Scientist: The target is tail tube protein gp19 from Enterobacteria phage T4.

Target sequence: MFVDDVTRAFESGDFARPNLFQVEISYLGQNFTFQCKATALPAGIVEKIPVGFMNRKINVAGDRTFDDWTVTVMNDEAHDARQKFVDWQSIAAGQGNEITGGKPAEYKKSAIVRQYARDAKTVTKEIEIKGLWPTNVGELQLDWDSNNEIQTFEVTLALDYWE

Starting minibinder: SIEERIRRLERIRRILIDIRDRLNLLQLNLMDEEGNPEARAEFRRYARERREVRRELRIVEDMIARLRAAQ

A model of the two together, with the target as the first chain:
Amino acid sequence: MFVDDVTRAFESGDFARPNLFQVEISYLGQNFTFQCKATALPAGIVEKIPVGFMNRKINVAGDRTFDDWTVTVMNDEAHDARQKFVDWQSIAAGQGNEITGGKPAEYKKSAIVRQYARDAKTVTKEIEIKGLWPTNVGELQLDWDSNNEIQTFEVTLALDYWE
Amino acid sequence: SIEERIRRLERIRRILIDIRDRLNLLQLNLMDEEGNPEARAEFRRYARERREVRRELRIVEDMIARLRAAQ
């Protein structure tokens, strides 16, 4: 079969990109593996809560929150990933006025974020993101492939935490 | 036998899926190099290879489906 062609394709593509995080989103399913990436992990912010003590204000730690996170998605003609994200966002927003909004268990999903070594097989870092849902689905960007067979778009997602 | 032929095709299918996934990952790596003509050329080369792999994967999956239906 194409074993030699396969080996040549991997060997010609040196994969040492330390700032690339591959993203596997549970909502998308198996047909969309390895189509999502991020250049940064989600940032967590711990609030400072000033409290009064002996006529002074001192700061104590408050709740941890996470900023919205941006993921780049590779879309292709055979598998419309963008439509999957649009459908997912619709679950979170509700279907018109008749739905009091989807319950969090219905629209909050998970993702696994992985960083790979140069061999493109060894996982060097892995985290799981919880409470994930898309707040914004970007427009398709054309021109990475002359046949428009592969397009990209960005998705902004909210999350509860990662571990 | 039909079972042996299915087992061989399933192994080939798993190899093709691994290749497809690795080509996807390589293409994801190149998307941040907008404006780099070498990165664009490499991206297009991987897109051509991915197209070939997808075609072969469909053929193998169709063959497996036909053999399973014949059991």
């Amino acid at each position: 079969m194409f074993v030699d062609d396969v080996t040549r394709a991997f060997e010609s593509g040196d994969f040492a990109r330390p700032n690339l995080f591959q993203v596997e989103i549970s909502y998308l399913g198996q047909n969309f593996t390895f189509q999502c990436k991020a250049t940064a992990l989600p940032a967590g912010i711990v609030e400072k809560i000033p409290v009064g003590f002996m006529n002074r204000k001192i700061n104590v730690a408050g709740d941890r929150t996470f900023d919205d996170w941006t993921v780049t998605v590779m879309n292709d003609e055979a598998h419309d990933a963008r439509q999957k994200f649009v459908d997912w966002q619709s679950i979170a927003a509700g279907q018109g006025n008749e739905i009091t909004g989807g319950k969090p268990a219905e629209y909050k999903k998970s993702a696994i974020v992985r960083q790979y070594a140069r061999d493109a097989k060894t996982v060097t870092k892995e985290i799981e993101i919880k409470g994930l849902w898309p707040t914004n689905v970007g427009e398709l960007q054309l021109d990475w492939d002359s046949n428009n067979e592969i397009q990209t778009f960005e998705v902004t997602l909210a999350l509860d935490y990662w571990e | 036998s039909i079972e042996e032929r299915i087992r061989r095709l399933e192994r080939i299918r798993r190899i093709l899926i691994d290749i497809r996934d690795r080509l996807n990952l390589l293409q994801l790596n190149l998307m941040d190099e907008e404006g780099n003509p070498e990165a664009r050329a490499e991206f297009r080369r991987y897109a051509r290879e991915r197209r070939e792999v997808r075609r072969e994967l469909r053929i193998v999956e169709d063959m497996i489906a036909r053999l399973r239906a014949a059991q």

Colleague: Every structure and outcome here is a computed prediction, not a measurement.

Scientist: What does Y46T do in the binder's second helix?

Colleague: Predicted affinity stays about the same. With either tyrosine or the smaller threonine, the binder has no reliable placement on the target. The starting design remains the baseline.

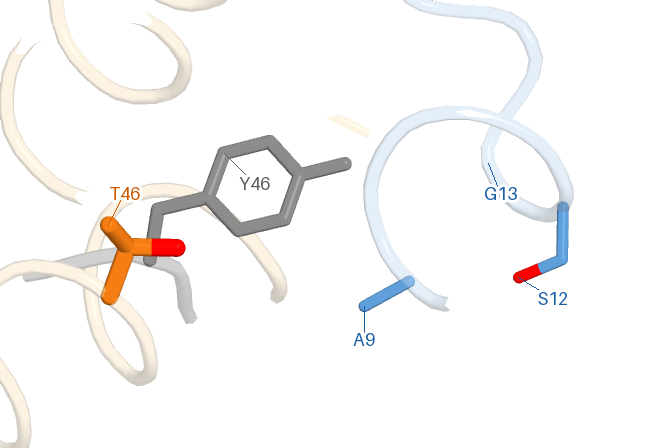
Y46T with target A9, S12 and G13, showing the old side chain in gray, the new in orange and target residues in blue. The close-ups each come from a single predicted structure, whose polar contacts are dashed; a bond that most other predictions lack is treated as absent in the text.

Scientist: And L25Y, in the first helix?

Colleague: That variant is less likely to bind, by the model. Its placement is also uncertain, so contacts cannot explain why.

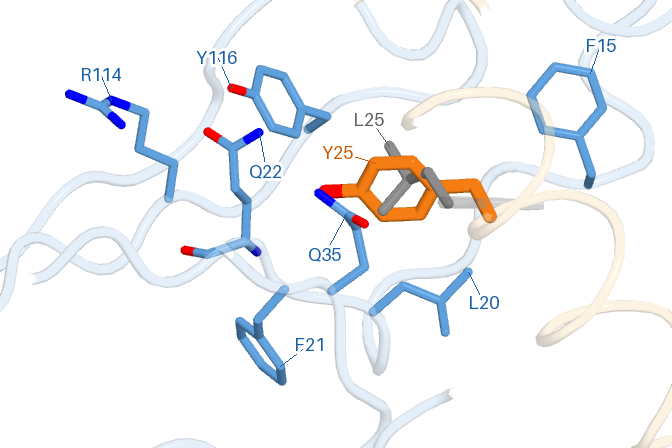
L25Y with target residues including L20, Q35 and Y116.

Scientist: What about D21N/A65E, one substitution in each helix?

Colleague: Predicted binding hardly changes. One negative charge is removed and another added, and the binder still finds no definite site.

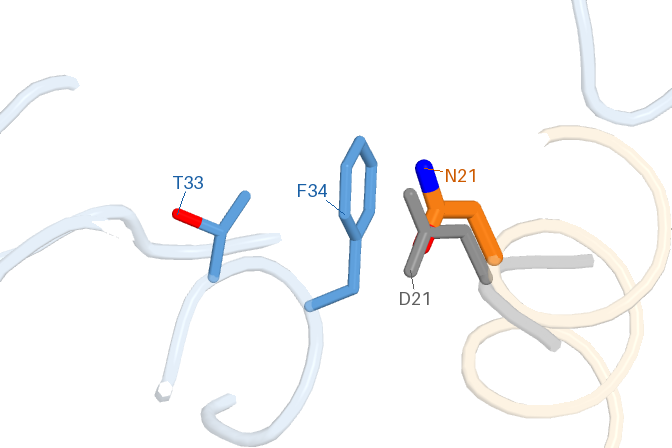
D21N with target T33 and F34.

Scientist: How does F43M fare in the second helix?

Colleague: Predicted affinity rises sharply, making this the baseline. The binder now has a defined placement, with M43 against target W144 and I150. Flexible methionine may fit that hydrophobic patch better than a rigid phenyl ring.

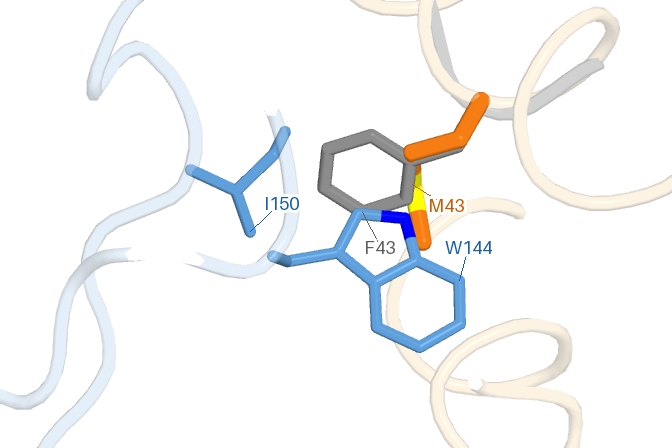
F43M with target W144 and I150, the old binder overlaid on the new pose.

Scientist: What comes of N29G/E34K, in the first helix and the loop?

Colleague: It is about level by the score, so the baseline stands. G29 loses a hydrogen bond to target R118 and most contact with target L20. K34 keeps the packing on target W144 and adds a salt bridge and backbone hydrogen bond with target D143. The gains and losses may cancel.

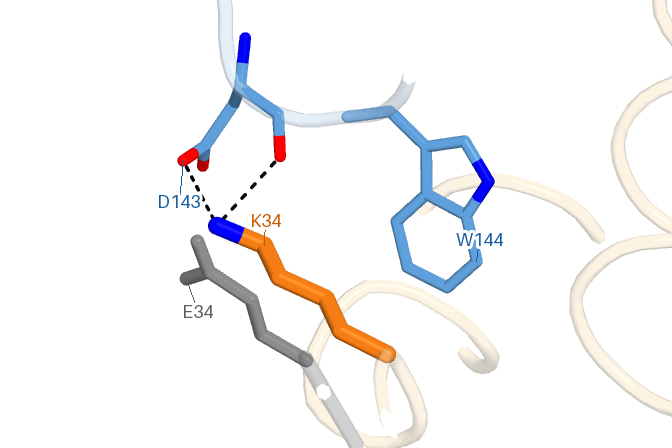
E34K with target D143 and W144.

Scientist: And D21H/R44N, across the two helices?

Colleague: Predicted binding is slightly weaker. H21 rests against target T33 and Q35 but lacks aspartate's hydrogen bond to Q35, while binder position 44 only grazes the target either way. Binder R22 also loses its grip on target D119 and A120, which may contribute.

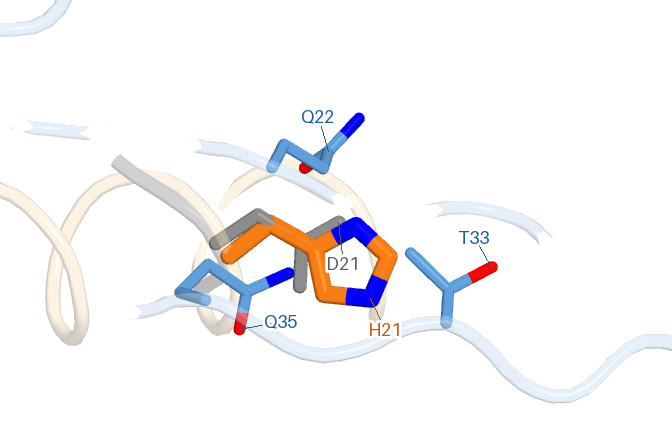
D21H with target Q22, T33 and Q35.

Scientist: What about M31L/E34P, where the first helix runs into the loop?

Colleague: Predicted affinity holds steady, and neither is kept. Binder residue 31 trades target T152 for K37, D143 and W144, while proline gives up glutamate's contact with W144. The extra leucine packing may offset that loss.

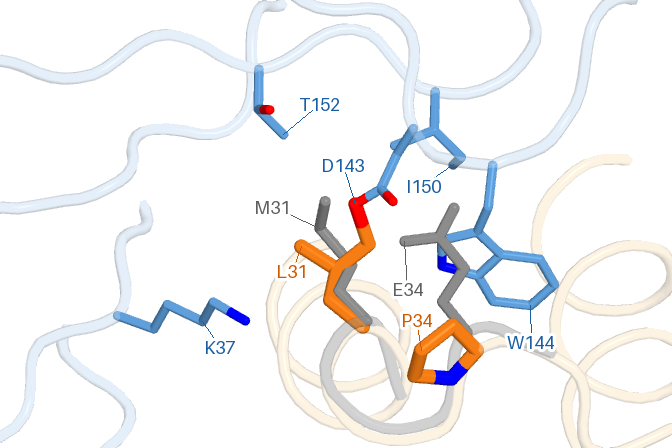
M31L/E34P with target K37, D143, W144, I150 and T152.

Scientist: What does R20Q do in the first helix?

Colleague: The modelled interface is about as good as before, so R20 stays. Arginine only brushes target H79, whereas glutamine lies against target D76. Hydrogen bonds form nearby, but binder D21 approaches the similarly charged D76, perhaps cancelling their benefit.

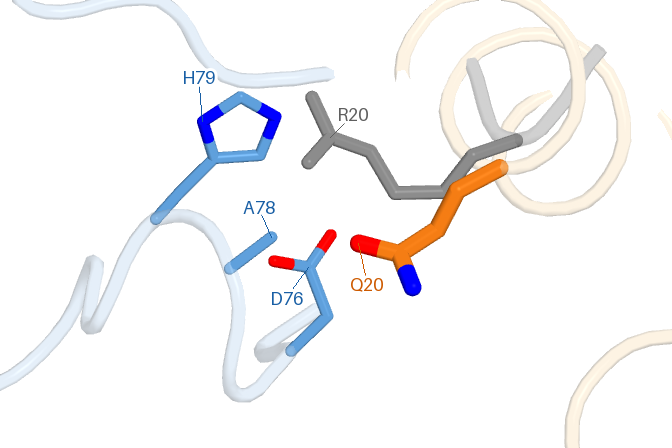
R20Q with target D76, A78 and H79.

Scientist: How do D21N/E34K behave together?

Colleague: The modelled interface improves, and both enter the baseline. N21 preserves the hydrogen bond and packing with target Q35 without a negative charge. K34 stays on target W144 and hydrogen-bonds to the D143 backbone, while binder M31 gains contacts with target W144 and I150. Removing acids may suit a surface bearing D76 and D143, but neither substitution can be credited alone.

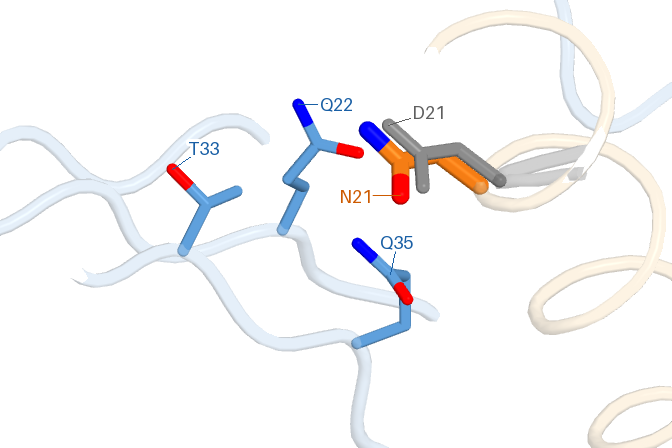
D21N with target Q22, T33 and Q35.

Scientist: And N21S/M31G, both in the first helix?

Colleague: Predicted affinity falls steeply, and the placement becomes unreliable. In the baseline, N21 hydrogen-bonds to target Q35 and M31 nestles among target W144, I150 and T152. Serine is shorter and glycine has no side chain, so the pair plausibly removes two supports.

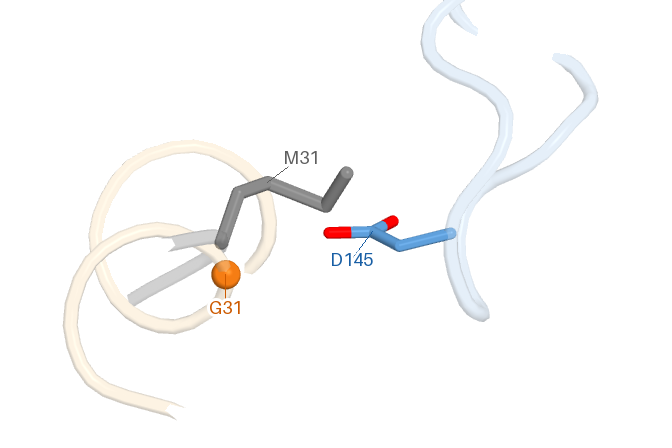
M31G with target D145, the old binder overlaid on the new pose.

Scientist: What about R22D/N29V in the same helix?

Colleague: It is far less likely to bind, by the model, and has no settled placement. R22 normally hydrogen-bonds to the target's D119 backbone and lies along A120 and K121, while N29 touches target L20. Aspartate cannot donate that bond, and valine is a poor helix former. Either could matter.

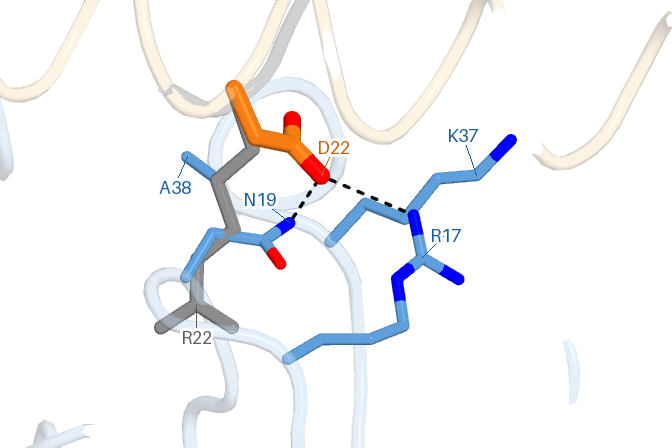
R22D with target R17, N19, K37 and A38, the old binder overlaid on the new pose.

Scientist: And Q27M/M31I, also in that helix?

Colleague: Predicted binding is stronger, and this becomes the baseline. M27 keeps glutamine's contact with target M74 and also reaches I150. I31 gives up target I150 but retains the packing on W144 and T152 and the backbone hydrogen bond to W144. Together they may cover this largely hydrophobic patch better.

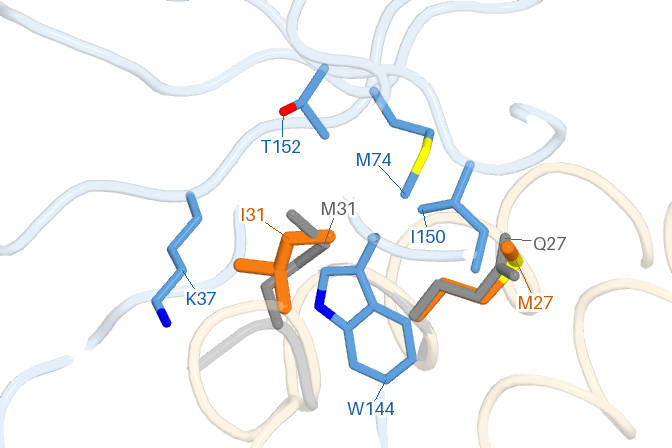
Q27M/M31I with target K37, M74, W144, I150 and T152.

Scientist: What happens with N29G/A47I, one in each helix?

Colleague: Predicted affinity barely moves, and the baseline stands. Isoleucine packs against target E149 and I150, which alanine only skims. Glycine loses the hydrogen bond to target R118 and most contact with target L20.

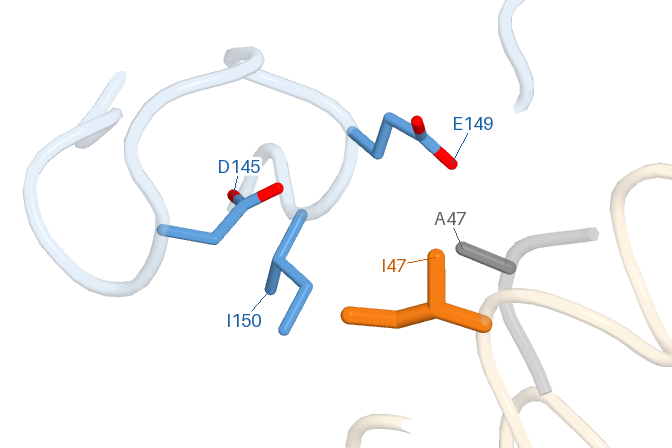
A47I with target D145, E149 and I150.

Scientist: And A47I/A70M, both in the second helix?

Colleague: It roughly ties the baseline by the score and is not kept. I47 makes the same contacts, while binder position 70 has no lasting contact either way. Since N29 is intact here, the extra packing apparently adds little.

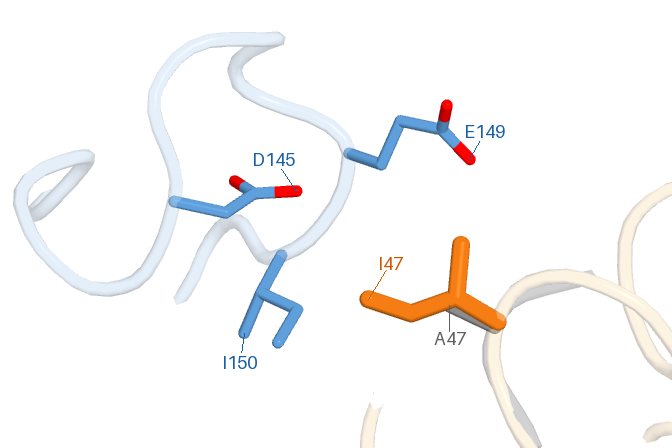
A47I beside target D145, E149 and I150.

Scientist: How does L25A/N29Q fare in the first helix?

Colleague: The modelled interface deteriorates badly. L25 sits among target L20, Q35, Y116 and A120, but in the variant the binder shifts, with A25 on target F10 and L20. Q29 touches target R17 and L20 without asparagine's bond to R118. Losing leucine's bulk is a plausible cause, though it is not isolated.

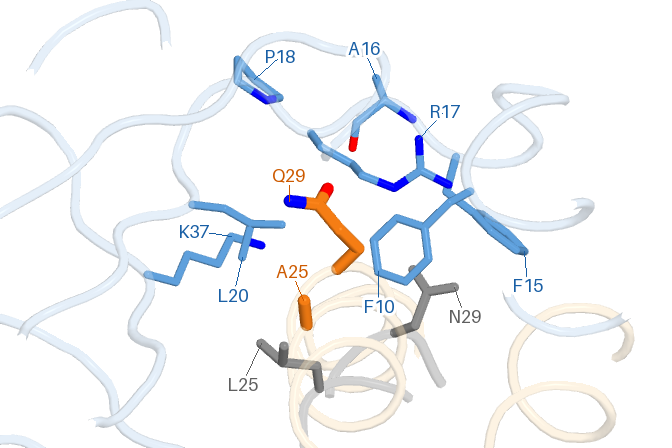
L25A/N29Q with target residues including F10, R17 and L20.

Scientist: What does I31L do alone?

Colleague: It is inferior by the score. Leucine retains the contacts with target W144 and T152 and adds K37, so the contacts don't explain the drop. Isoleucine's shape may simply fit better.

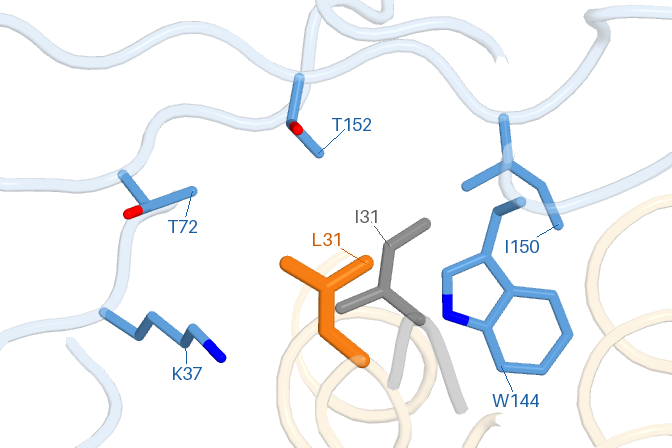
I31L with target K37, T72, W144, I150 and T152.

Scientist: And L28S, a turn earlier in the helix?

Colleague: Predicted affinity falls. Leucine covers target Q35, C36, K37 and M74, whereas serine scarcely reaches L20, K37 and M74. A small polar side chain probably leaves these strands underpacked.

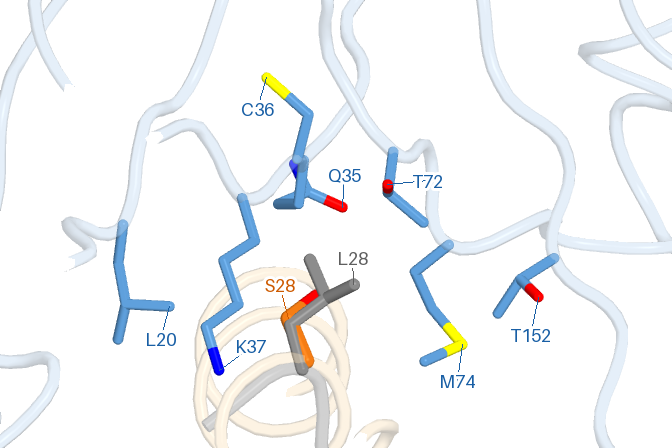
L28S with target residues including Q35, C36, K37 and M74.

Scientist: What about R22I/R40M, one in each helix?

Colleague: Predicted binding is much weaker. M40 still touches target W144, as arginine does. I22 loses the hydrogen bond to target D119 and the contacts with A120 and K121, meeting target F10 as the binder shifts. That suggests position 22 is responsible, though the pair is not separated.

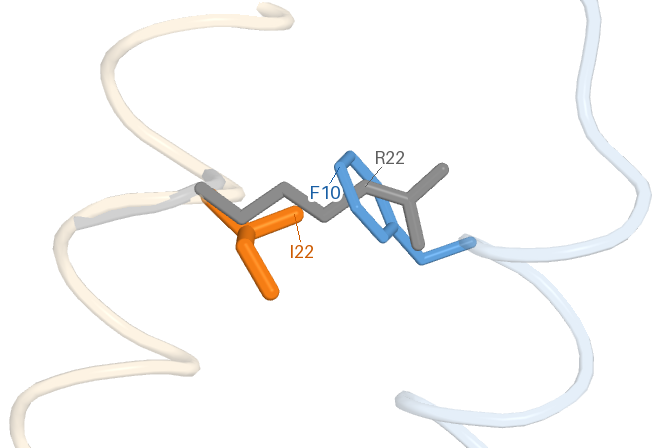
R22I with target F10, the old binder overlaid on the new pose.

Scientist: Which design comes out best overall?

Colleague: The one carrying D21N/Q27M/M31I/E34K/F43M. It is far superior to the start by the score, with a confidently modelled interface.

Final sequence: SIEERIRRLERIRRILIDIRNRLNLLMLNLIDEKGNPEARAEMRRYARERREVRRELRIVEDMIARLRAAQ

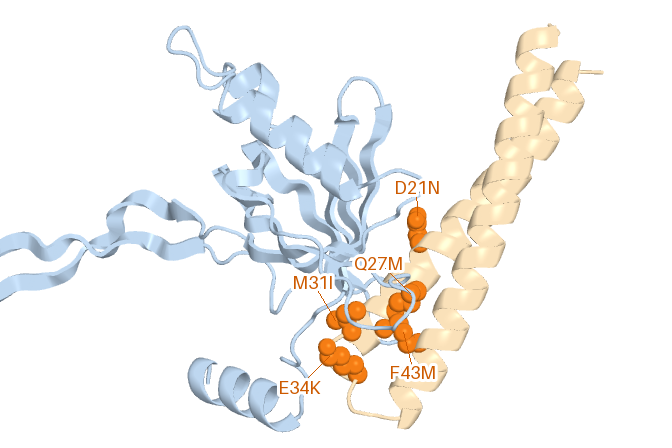
The final complex, with the target pale blue, the binder pale orange and side chains that differ from the start as orange spheres.

Scientist: So what does this target want from a binder?

Colleague: The predictions favor a helix laid against the target's strands, with binder L25 on target L20 and Y116, and L28 on target Q35 through K37 and M74. Beside them, binder M27, I31 and M43 cover the patch formed by target M74, W144, I150 and T152. Single substitutions support methionine over phenylalanine at 43, isoleucine over leucine at 31, and leucine over serine at 28.

Around that core, the favored design has polar partners: N21 and N24 for target Q35, R22 for the target's D119 backbone, and D32 for target K37. Binder R20 and R54 pair with target D76, K34 with D143, and R51 with E149, though their individual importance is less certain.

The predictions argue against shrinking the hydrophobic side chains at binder positions 25, 28 and 31 or replacing R22, although among these only the loss at 28 is isolated. Extra bulk at 47 offers little, and glycine at 29 appears tolerated.